The binder covers a mixed surface on its target, a spore coat protein U domain-containing protein. A strand with two consecutive glycines offers its backbone for pairing, with several glutamates nearby. Around it lie a loop carrying proline and valine, a short helix bearing a phenylalanine, and a largely hydrophobic N-terminal stretch.

The target sequence: MQLPFSTAIGILAAFSAVATPVAAQSCPQAAQFGVVIVSPTTLSPGDTFTVNANFTCAAQLGVNPQYTDYYIEVPVNNNGHEPPILLARRTLDASSATPLLDSFTMQLPYAYYFANTGYVVMLETTYPVTGTNGSPYSVVGGVEAPITITNI

The starting design, a minibinder of 65 residues: MIIIKREDIKEVEIYPDKTVLEVKDKDGNSYQVIIGNTGRVRVRVKLKDGDKFFVDLQNPEIRIV

This is the structural model for those sequences.
């Protein structure tokens, strides 16, 4: 089992398998954790918005999501204090007509938001990897979609 | 083990709950190595082509060379 991060940072082209000896890779490496799109991307508290996630490339790159969690958060510079806001805790529906797609609509929570802050919708994908004794364990990777929060 | 070349570290940011190493390699890839007080490490990656993601690592050894 590969993970893009078992290696030294200085050689970070080493991610999940990409097998294109003659053709360009059809899936970008980040898409192993899903592709997340938020609409609209400028929101005020109470506004309705939709989150769409596509795990087609995750499946192609050998990542099998067990859980998909969606948060609003500030990924790095949160003044050390702003907790993630859980939007949804989900799993893919294997019986769906579109088992690798996820979608939900909700209202932006009436939480306390700071001005001039780099909020994102963060998709955190939990997936199994092979352990040292062949037993699986679960790890997390993810992708983010920037949003702008106004009228706070 | 995560090995980071000293010359690739562009900034060190210290927060009450974490330390962040801003790293840029010679190929133009950017990394934010987020080291939490509890030993959790998250690496946010931006590849030179704009591809962006993160991975959580459990208590890795980090060496600056």
């Amino acid at each position: 089992m590969q993970l893009p991060f078992s290696t030294a940072i200085g050689i970070l082209a080493a991610f999940s398998a990409v097998a294109t000896p003659v053709a360009a890779q059809s899936c970008p490496q980040a898409a192993q954790f899903g592709v997340v799109i938020v609409s609209p991307t400028t929101l005020s508290p109470g506004d309705t918005f939709t989150v769409n996630a596509n795990f087609t490339c995750a499946a192609q790159l050998g990542v099998n999501p067990q859980y998909t969690d969606y948060y609003i958060e500030v990924p790095v510079n949160n003044n050390g204090h702003e907790p993630p806001i859980l939007l949804a805790r989900r799993t893919l529906d294997a019986s769906s007509a579109t088992p690798l797609l996820d979608s939900f609509t909700m209202q932006l929570p009436y939480a306390y938001y700071f001005a001039n802050t780099g909020y994102v919708v963060m998709l955190e994908t939990t997936y199994p990897v092979t352990g040292t004794n062949g037993s699986p364990y679960s790890v997390v990777g993810g992708v983010e979609a920037p949003i702008t929060i106004t009228n706070i | 083990m995560i090995i980071i070349k000293r010359e690739d570290i562009k900034e060190v940011e210290i927060y009450p709950d974490k330390t962040v190493l801003e790293v840029k390699d010679k190929d133009g890839n950017s990394y934010q190595v987020i080291i939490g007080n509890t030993g959790r490490v998250r690496v946010r990656v931006k590849l030179k082509d704009g591809d962006k993601f993160f991975v959580d690592l459990q208590n890795p050894e980090i060496r600056i060379v």

All structures and binding outcomes here are computational estimates, and none has been measured.

At the start, the binder's sixth strand runs along the target's, with backbone hydrogen bonds from binder F54 to target G142 and from binder D56 to target V140. Binder F53 rests on the target helix at Q29, A30 and F33. From the fifth strand, binder R42 and R44 form salt bridges with target E124 and E144, respectively. Each step mutates the best design so far, called the parent, and is compared with it. Mutations always refer to the binder.

Step 1 makes I3S, L47N and D56Q, and the result is expected to be a stronger binder. Where leucine only grazed the target, N47 hydrogen-bonds to target Q29. Q56 keeps the backbone bond to target V140 while removing a negative charge near an acidic surface, and S3 gives up target A8. The binder shifts, so that its R42 gains a salt bridge to target E73 and its K52 loses one to target E144. No single mutation can take the credit, and all three pass into the new parent.

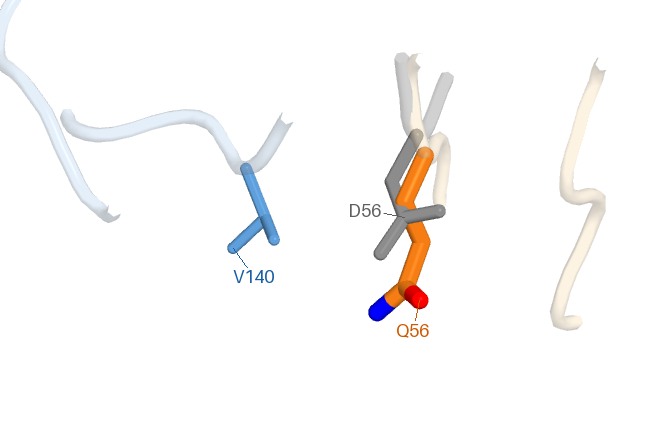
D56Q beside target V140, with the old side chain in gray, the new one in orange and the target in blue. These views use one predicted model apiece and draw its polar contacts as dashes; the text goes by what most predictions agree on, which may be fewer bonds.

Step 2 combines D51A, F54W, V55I and Q56D, and comes out far behind in the prediction. In the parent, these positions touch both the target's helical region and its strand. The variant cannot be placed reliably, so its contacts are unknown. Tryptophan may be too large for the site over target G141 and G142, but the other mutations could matter as much.

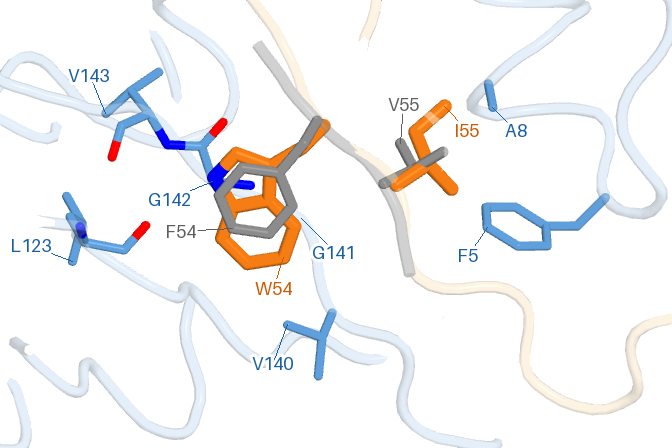
F54W and V55I overlaid on the parent's pose, near target F5, A8, L123 and V140 to V143.

Step 3 is D25E alone, which leaves predicted binding about the same. The aspartate has no lasting contact, whereas glutamate, one carbon longer, reaches the backbone of target M1. That hydrogen bond brings no clear benefit here, and the parent stays.

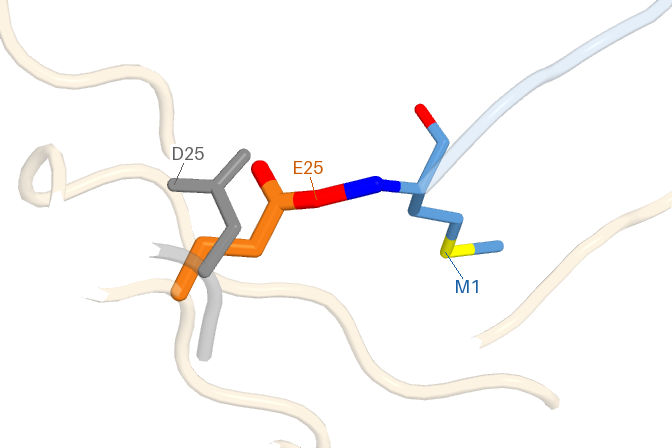
D25E next to target M1.

With R42I, N47V, D51N and F53N, step 4 is expected to be a much weaker binder. Isoleucine cannot replace the salt bridges to target E73 and E124, valine has no side-chain hydrogen bond to offer target Q29, and asparagine at 53 removes the ring that lay against the target helix. Any of these losses could contribute, though there is no dependable model of the complex to confirm it.

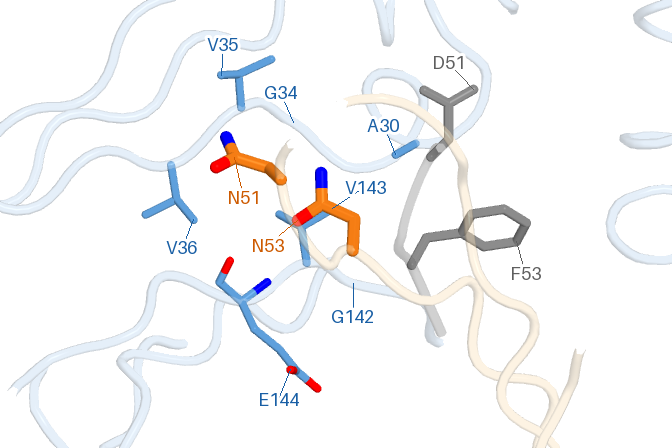
F53N and D51N overlaid on the parent's pose, with target A30, G34 to V36 and G142 to E144.

Step 5 introduces Y15H, R44L, D51Q and F53Y, and the prediction puts it far behind. Binder R44 normally lies across target P75 and V76 and pairs with E144. Leucine could supply nonpolar contact but no charge, while tyrosine at 53 adds a hydroxyl near a fairly nonpolar patch. The binding geometry is uncertain, so both explanations are tentative.

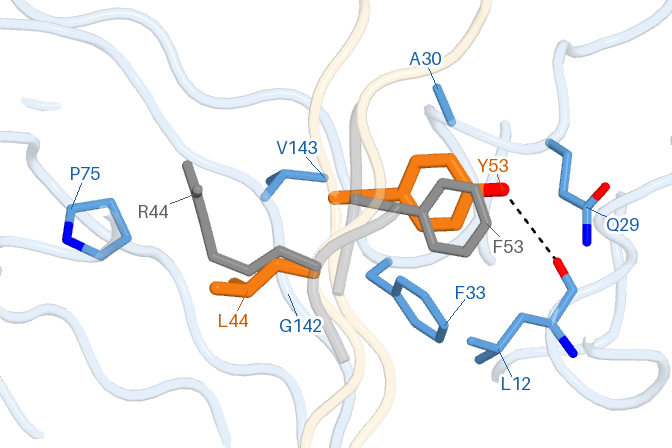
F53Y and R44L among target residues including Q29, A30, F33 and P75.

Step 6, S30T, comes out roughly level in the prediction. Neither serine nor threonine holds a contact with the target. Elsewhere, binder V43 comes to touch target L3 without evident gain, and the mutation is not adopted.

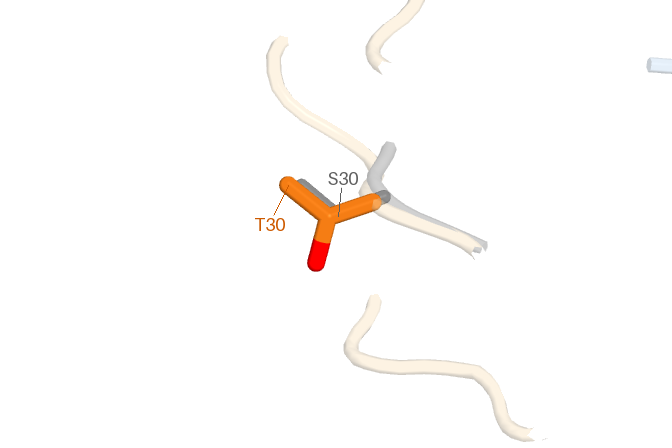
S30T, with no target residue close enough to draw.

Step 7 brings together S3E, Y31W, R42Y and R44Q, and much weaker binding is predicted. Binder S3 and Y31 have little or no contact in the parent, while the arginines pair with target E73, E124 and E144. No trustworthy arrangement emerges for the variant. Losing both positive charges opposite those glutamates is a likely cause, though it is not isolated.

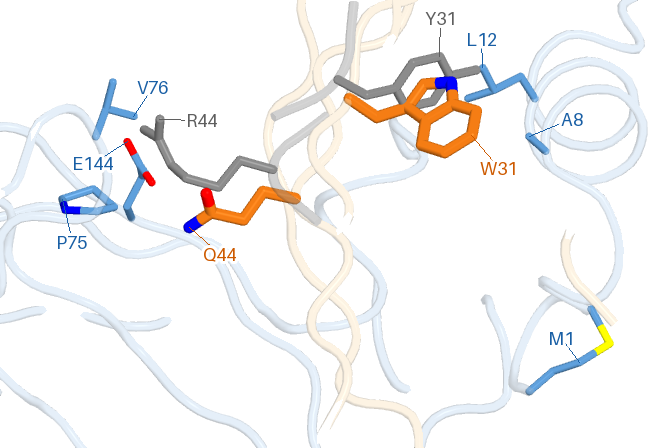
Y31W and R44Q with target M1, A8, L12, P75, V76 and E144.

Step 8 joins D25E and S30T with G36W and R63E, and comes out ahead in the prediction. E25 hydrogen-bonds to the backbone of target M1 and also rests against that residue, and binder F54 gains contact with target E144. Binder positions 30, 36 and 63 have no persistent contact before or after. Since D25E and S30T were each neutral alone, the gain may come from the other two or from the combination, and the contacts do not settle which. All four are carried forward.

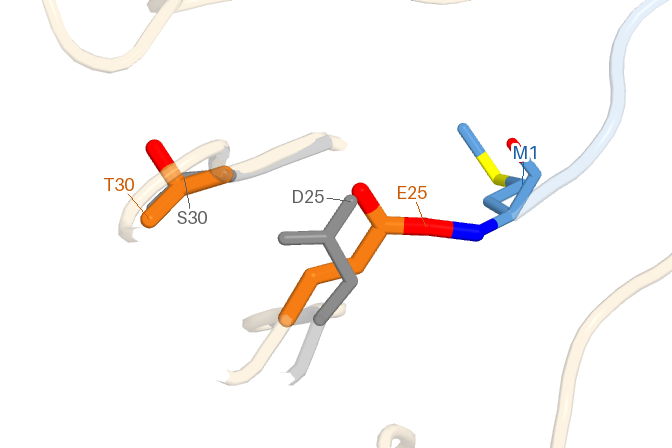
D25E and S30T, shown with target M1.

Step 9 makes only F54M and is expected to be a far weaker binder. Methionine keeps the backbone bond to target G142 and still touches M122, E124 and both glycines, but no longer reaches V143 or E144. The binder shifts, and its R42 comes off target M122. Glycines leave a strand's face open, and a flat, rigid ring probably covers that face better than a flexible chain does. Hydrophobicity alone appears insufficient here.

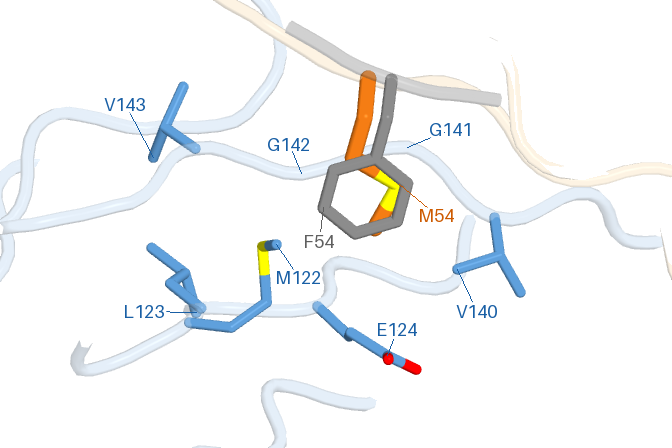
F54M against target M122 to E124 and V140 to V143.

In step 10, I2F, R42W and F54Y fall far behind in the prediction. In the parent, binder I2 touches target L3, R42 bridges target E73 and E124, and F54 covers the target strand. The variant removes the bridging charge and enlarges the other two side chains. It has no reliable placement, so the effect of tyrosine cannot be separated from the rest.

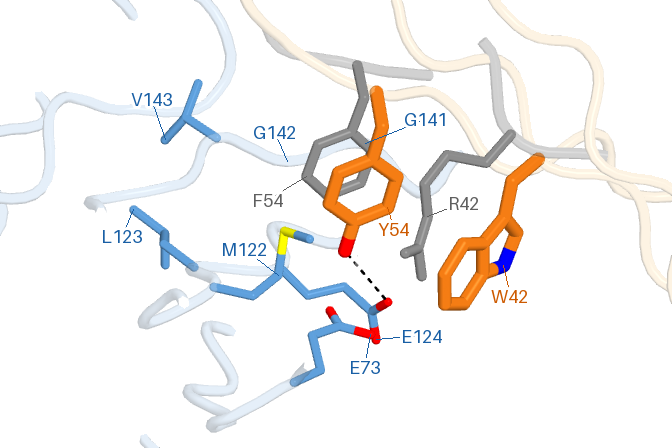
F54Y and R42W near target E73, M122 to E124 and G141 to V143.

Step 11, the reversion E25D, is expected to give a weaker binder. The shorter side chain loses its hydrogen bond and packing with target M1 and only brushes target I11. Glutamate's reach therefore seems useful in this parent. Because the same exchange made little difference in step 3, its value apparently depends on the surrounding sequence.

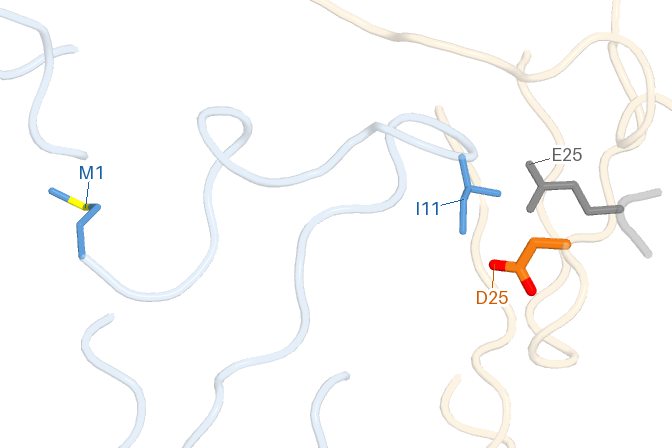
E25D with target M1 and I11.

Step 12 makes Y15R, E25F and R42K, and lands far behind the parent in the prediction. Position 15 leaves target N77, and F25 trades the bond to target M1 for contact with T7. Although still positive, K42 holds neither of the arginine's salt bridges. The binder moves, and its F54 loses target V143 and E144. Arginine's broad, forked tip may span the glutamates in a way lysine cannot, though the other mutations may also drive the shift.

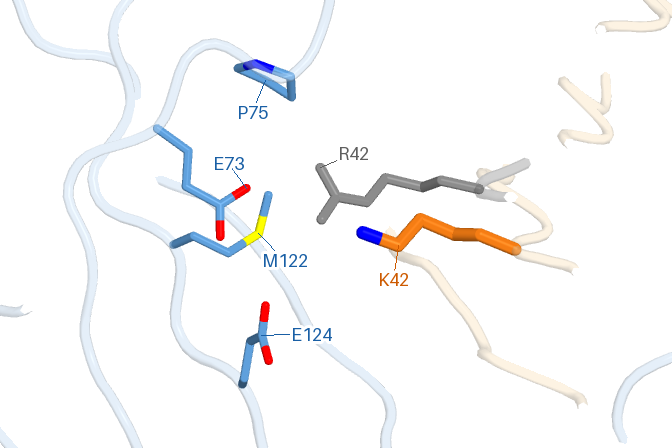
R42K facing target E73, P75, M122 and E124.

Step 13 tests R42W by itself, and a much weaker binder is expected. Arginine pairs with target E73 and E124 while leaning on M122, and with tryptophan the complex can no longer be modelled with confidence. A bulky neutral ring presumably suits this acidic site poorly. This mutation alone could account for the result of step 10.

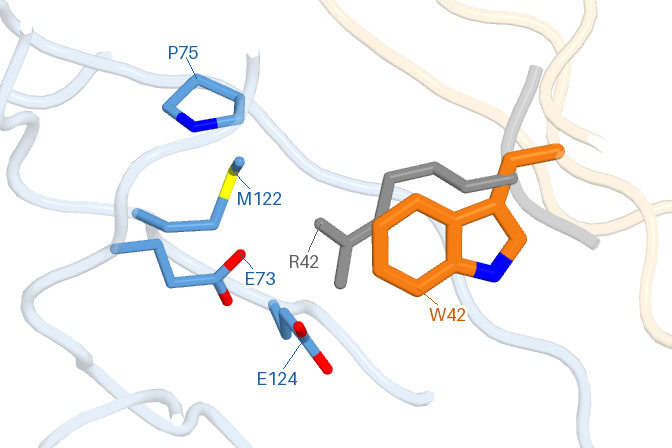
R42W beside target E73, P75, M122 and E124.

Step 14 combines R44H, F53V, F54L and Q56Y, and trails by a wide margin in the prediction. Both phenylalanines, one on the target helix and one on the target strand, become smaller aliphatic residues. Histidine, short and mostly neutral, is unlikely to keep the salt bridge to target E144. The result agrees with step 9, but the new contacts are unresolved and the blame cannot be divided.

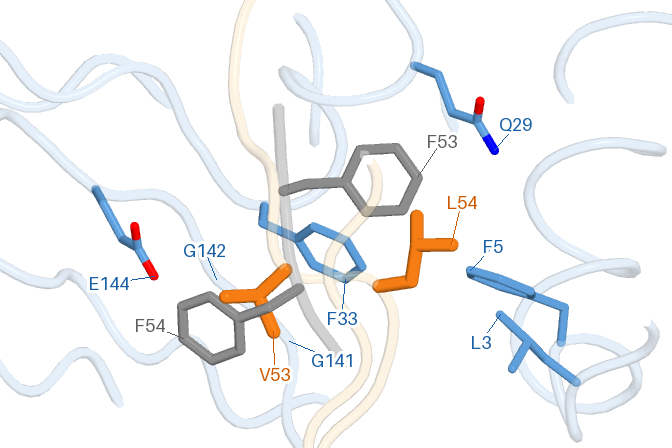
F54L and F53V overlaid on the parent's pose, near target residues including Q29, F33, G141 and G142.

Step 15, with K18M, Q56D and E63R, is expected to be a far weaker binder. Methionine loses the lysine's hydrogen bond to the backbone of target V76. D56 still pairs with target V140 but puts a negative charge close to target E124, where repulsion is plausible. Binder position 63 stays off the interface. Elsewhere, binder R42 loses target M122, and binder F54 loses target V143 and E144, so the cost may be spread over several sites.

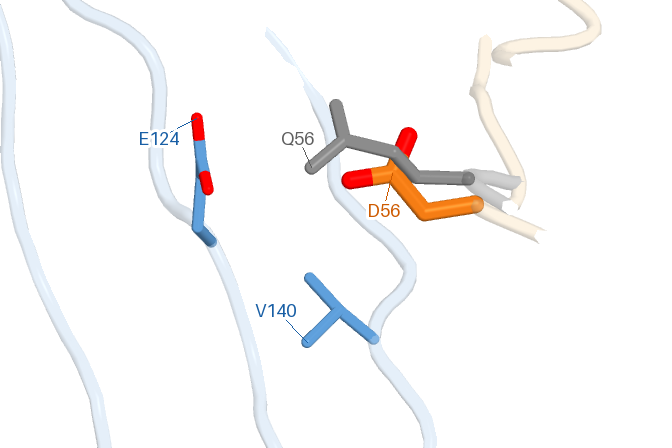
Q56D with target E124 and V140.

Step 16 makes P16N, N47M, F53Y and Q56Y, and comes out far behind in the prediction. It removes the amide that bonds to target Q29 and adds bulk opposite target F33 and V140. Binder P16 makes no regular contact but may stiffen its loop. Without a credible bound structure, the cause remains open.

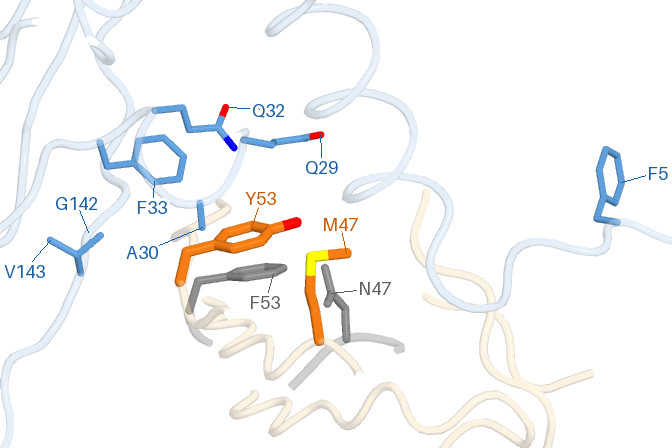
F53Y and N47M near target residues including Q29, A30, Q32 and F33.

For step 17, E25D, N37D, N47D and Q58R, the prediction is much weaker binding. E25D was already unfavorable alone, and N47D replaces the neutral partner of target Q29 with a charged group that cannot donate a hydrogen bond. Binder N37 and Q58 do not engage the target in the parent. The variant's position is too uncertain for contacts to explain the size of the drop.

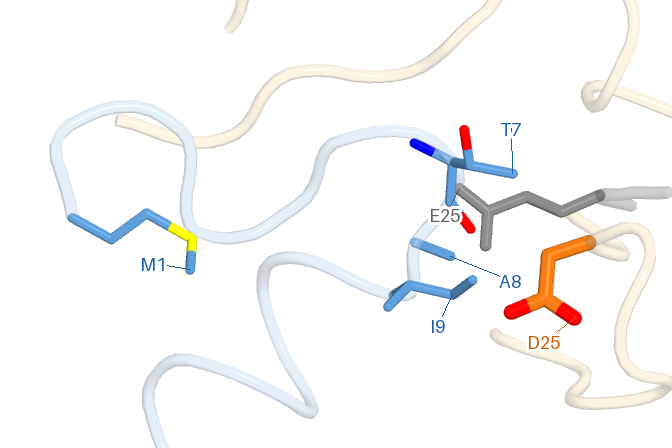
E25D with target M1, T7, A8 and I9.

Step 18 makes the single mutation R40K and comes out ahead in the prediction. Neither residue keeps a contact with the target, and the charge is unchanged, so the contacts do not explain the gain. K40 becomes part of the parent.

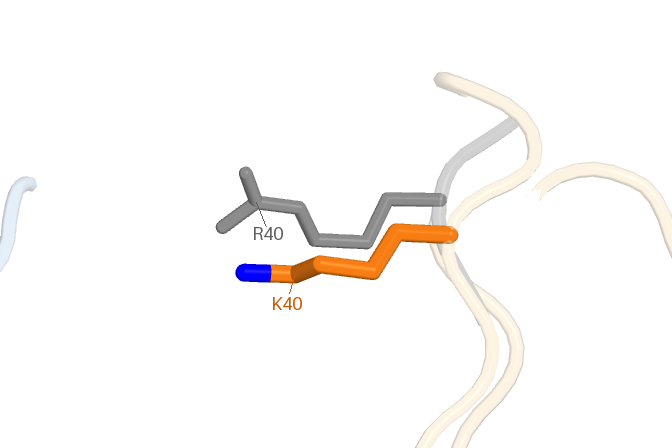
R40K, with no target residue near enough to show.

Step 19 makes the same exchange further along the strand, R44K, and is expected to be a weaker binder. Lysine keeps the salt bridge to target E144 but no longer lies against P75 and V76. Binder K18 also loses its bond to target V76, and binder F54 its contact with target E144. Arginine seems to contribute shape as well as charge here, and it is retained.

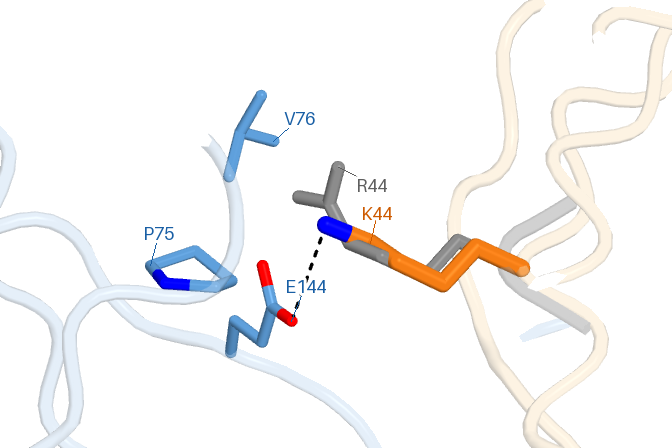
R44K beside target P75, V76 and E144.

The best design is the one from step 18, which is expected to be a far stronger binder than the start. It carries I3S, D25E, S30T, G36W, R40K, L47N, D56Q and R63E, and its interface is modelled with confidence.

Its sequence: MISIKREDIKEVEIYPDKTVLEVKEKDGNTYQVIIWNTGKVRVRVKNKDGDKFFVQLQNPEIEIV

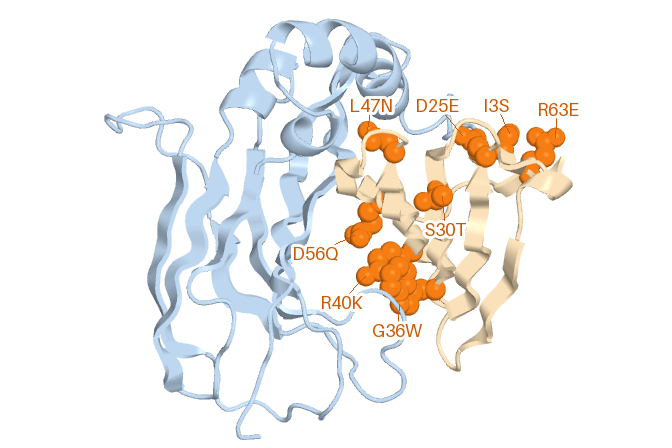
The whole final complex, with the target in pale blue, the binder in pale orange and side chains that differ from the start as orange spheres.

Against this target, the predictions favor a binder strand that pairs with the backbone of target V140 and G142, with phenylalanine at binder position 54 lying over the glycines. They also favor arginine at binder 42, between target E73 and E124, and at binder 44, across target P75 and V76 to E144. Single mutations support all three side chains. Glutamate at binder 25, reaching target M1, is preferred to aspartate in the later parent only.

Other preferences rest on contacts and combined mutations, and are less certain. They are phenylalanine at binder 53 against the target helix, asparagine at 47 and aspartate at 51 for target Q29, valine at 55 against target F33, lysine at 18 for the loop at target V76, and neutral glutamine at 56. The predictions argue against replacing the ring at binder 54 with a flexible chain, putting a bulky neutral residue at 42, or assuming that lysine can stand in for an arginine at the interface. More tentatively, they disfavor a negative charge close to target E124.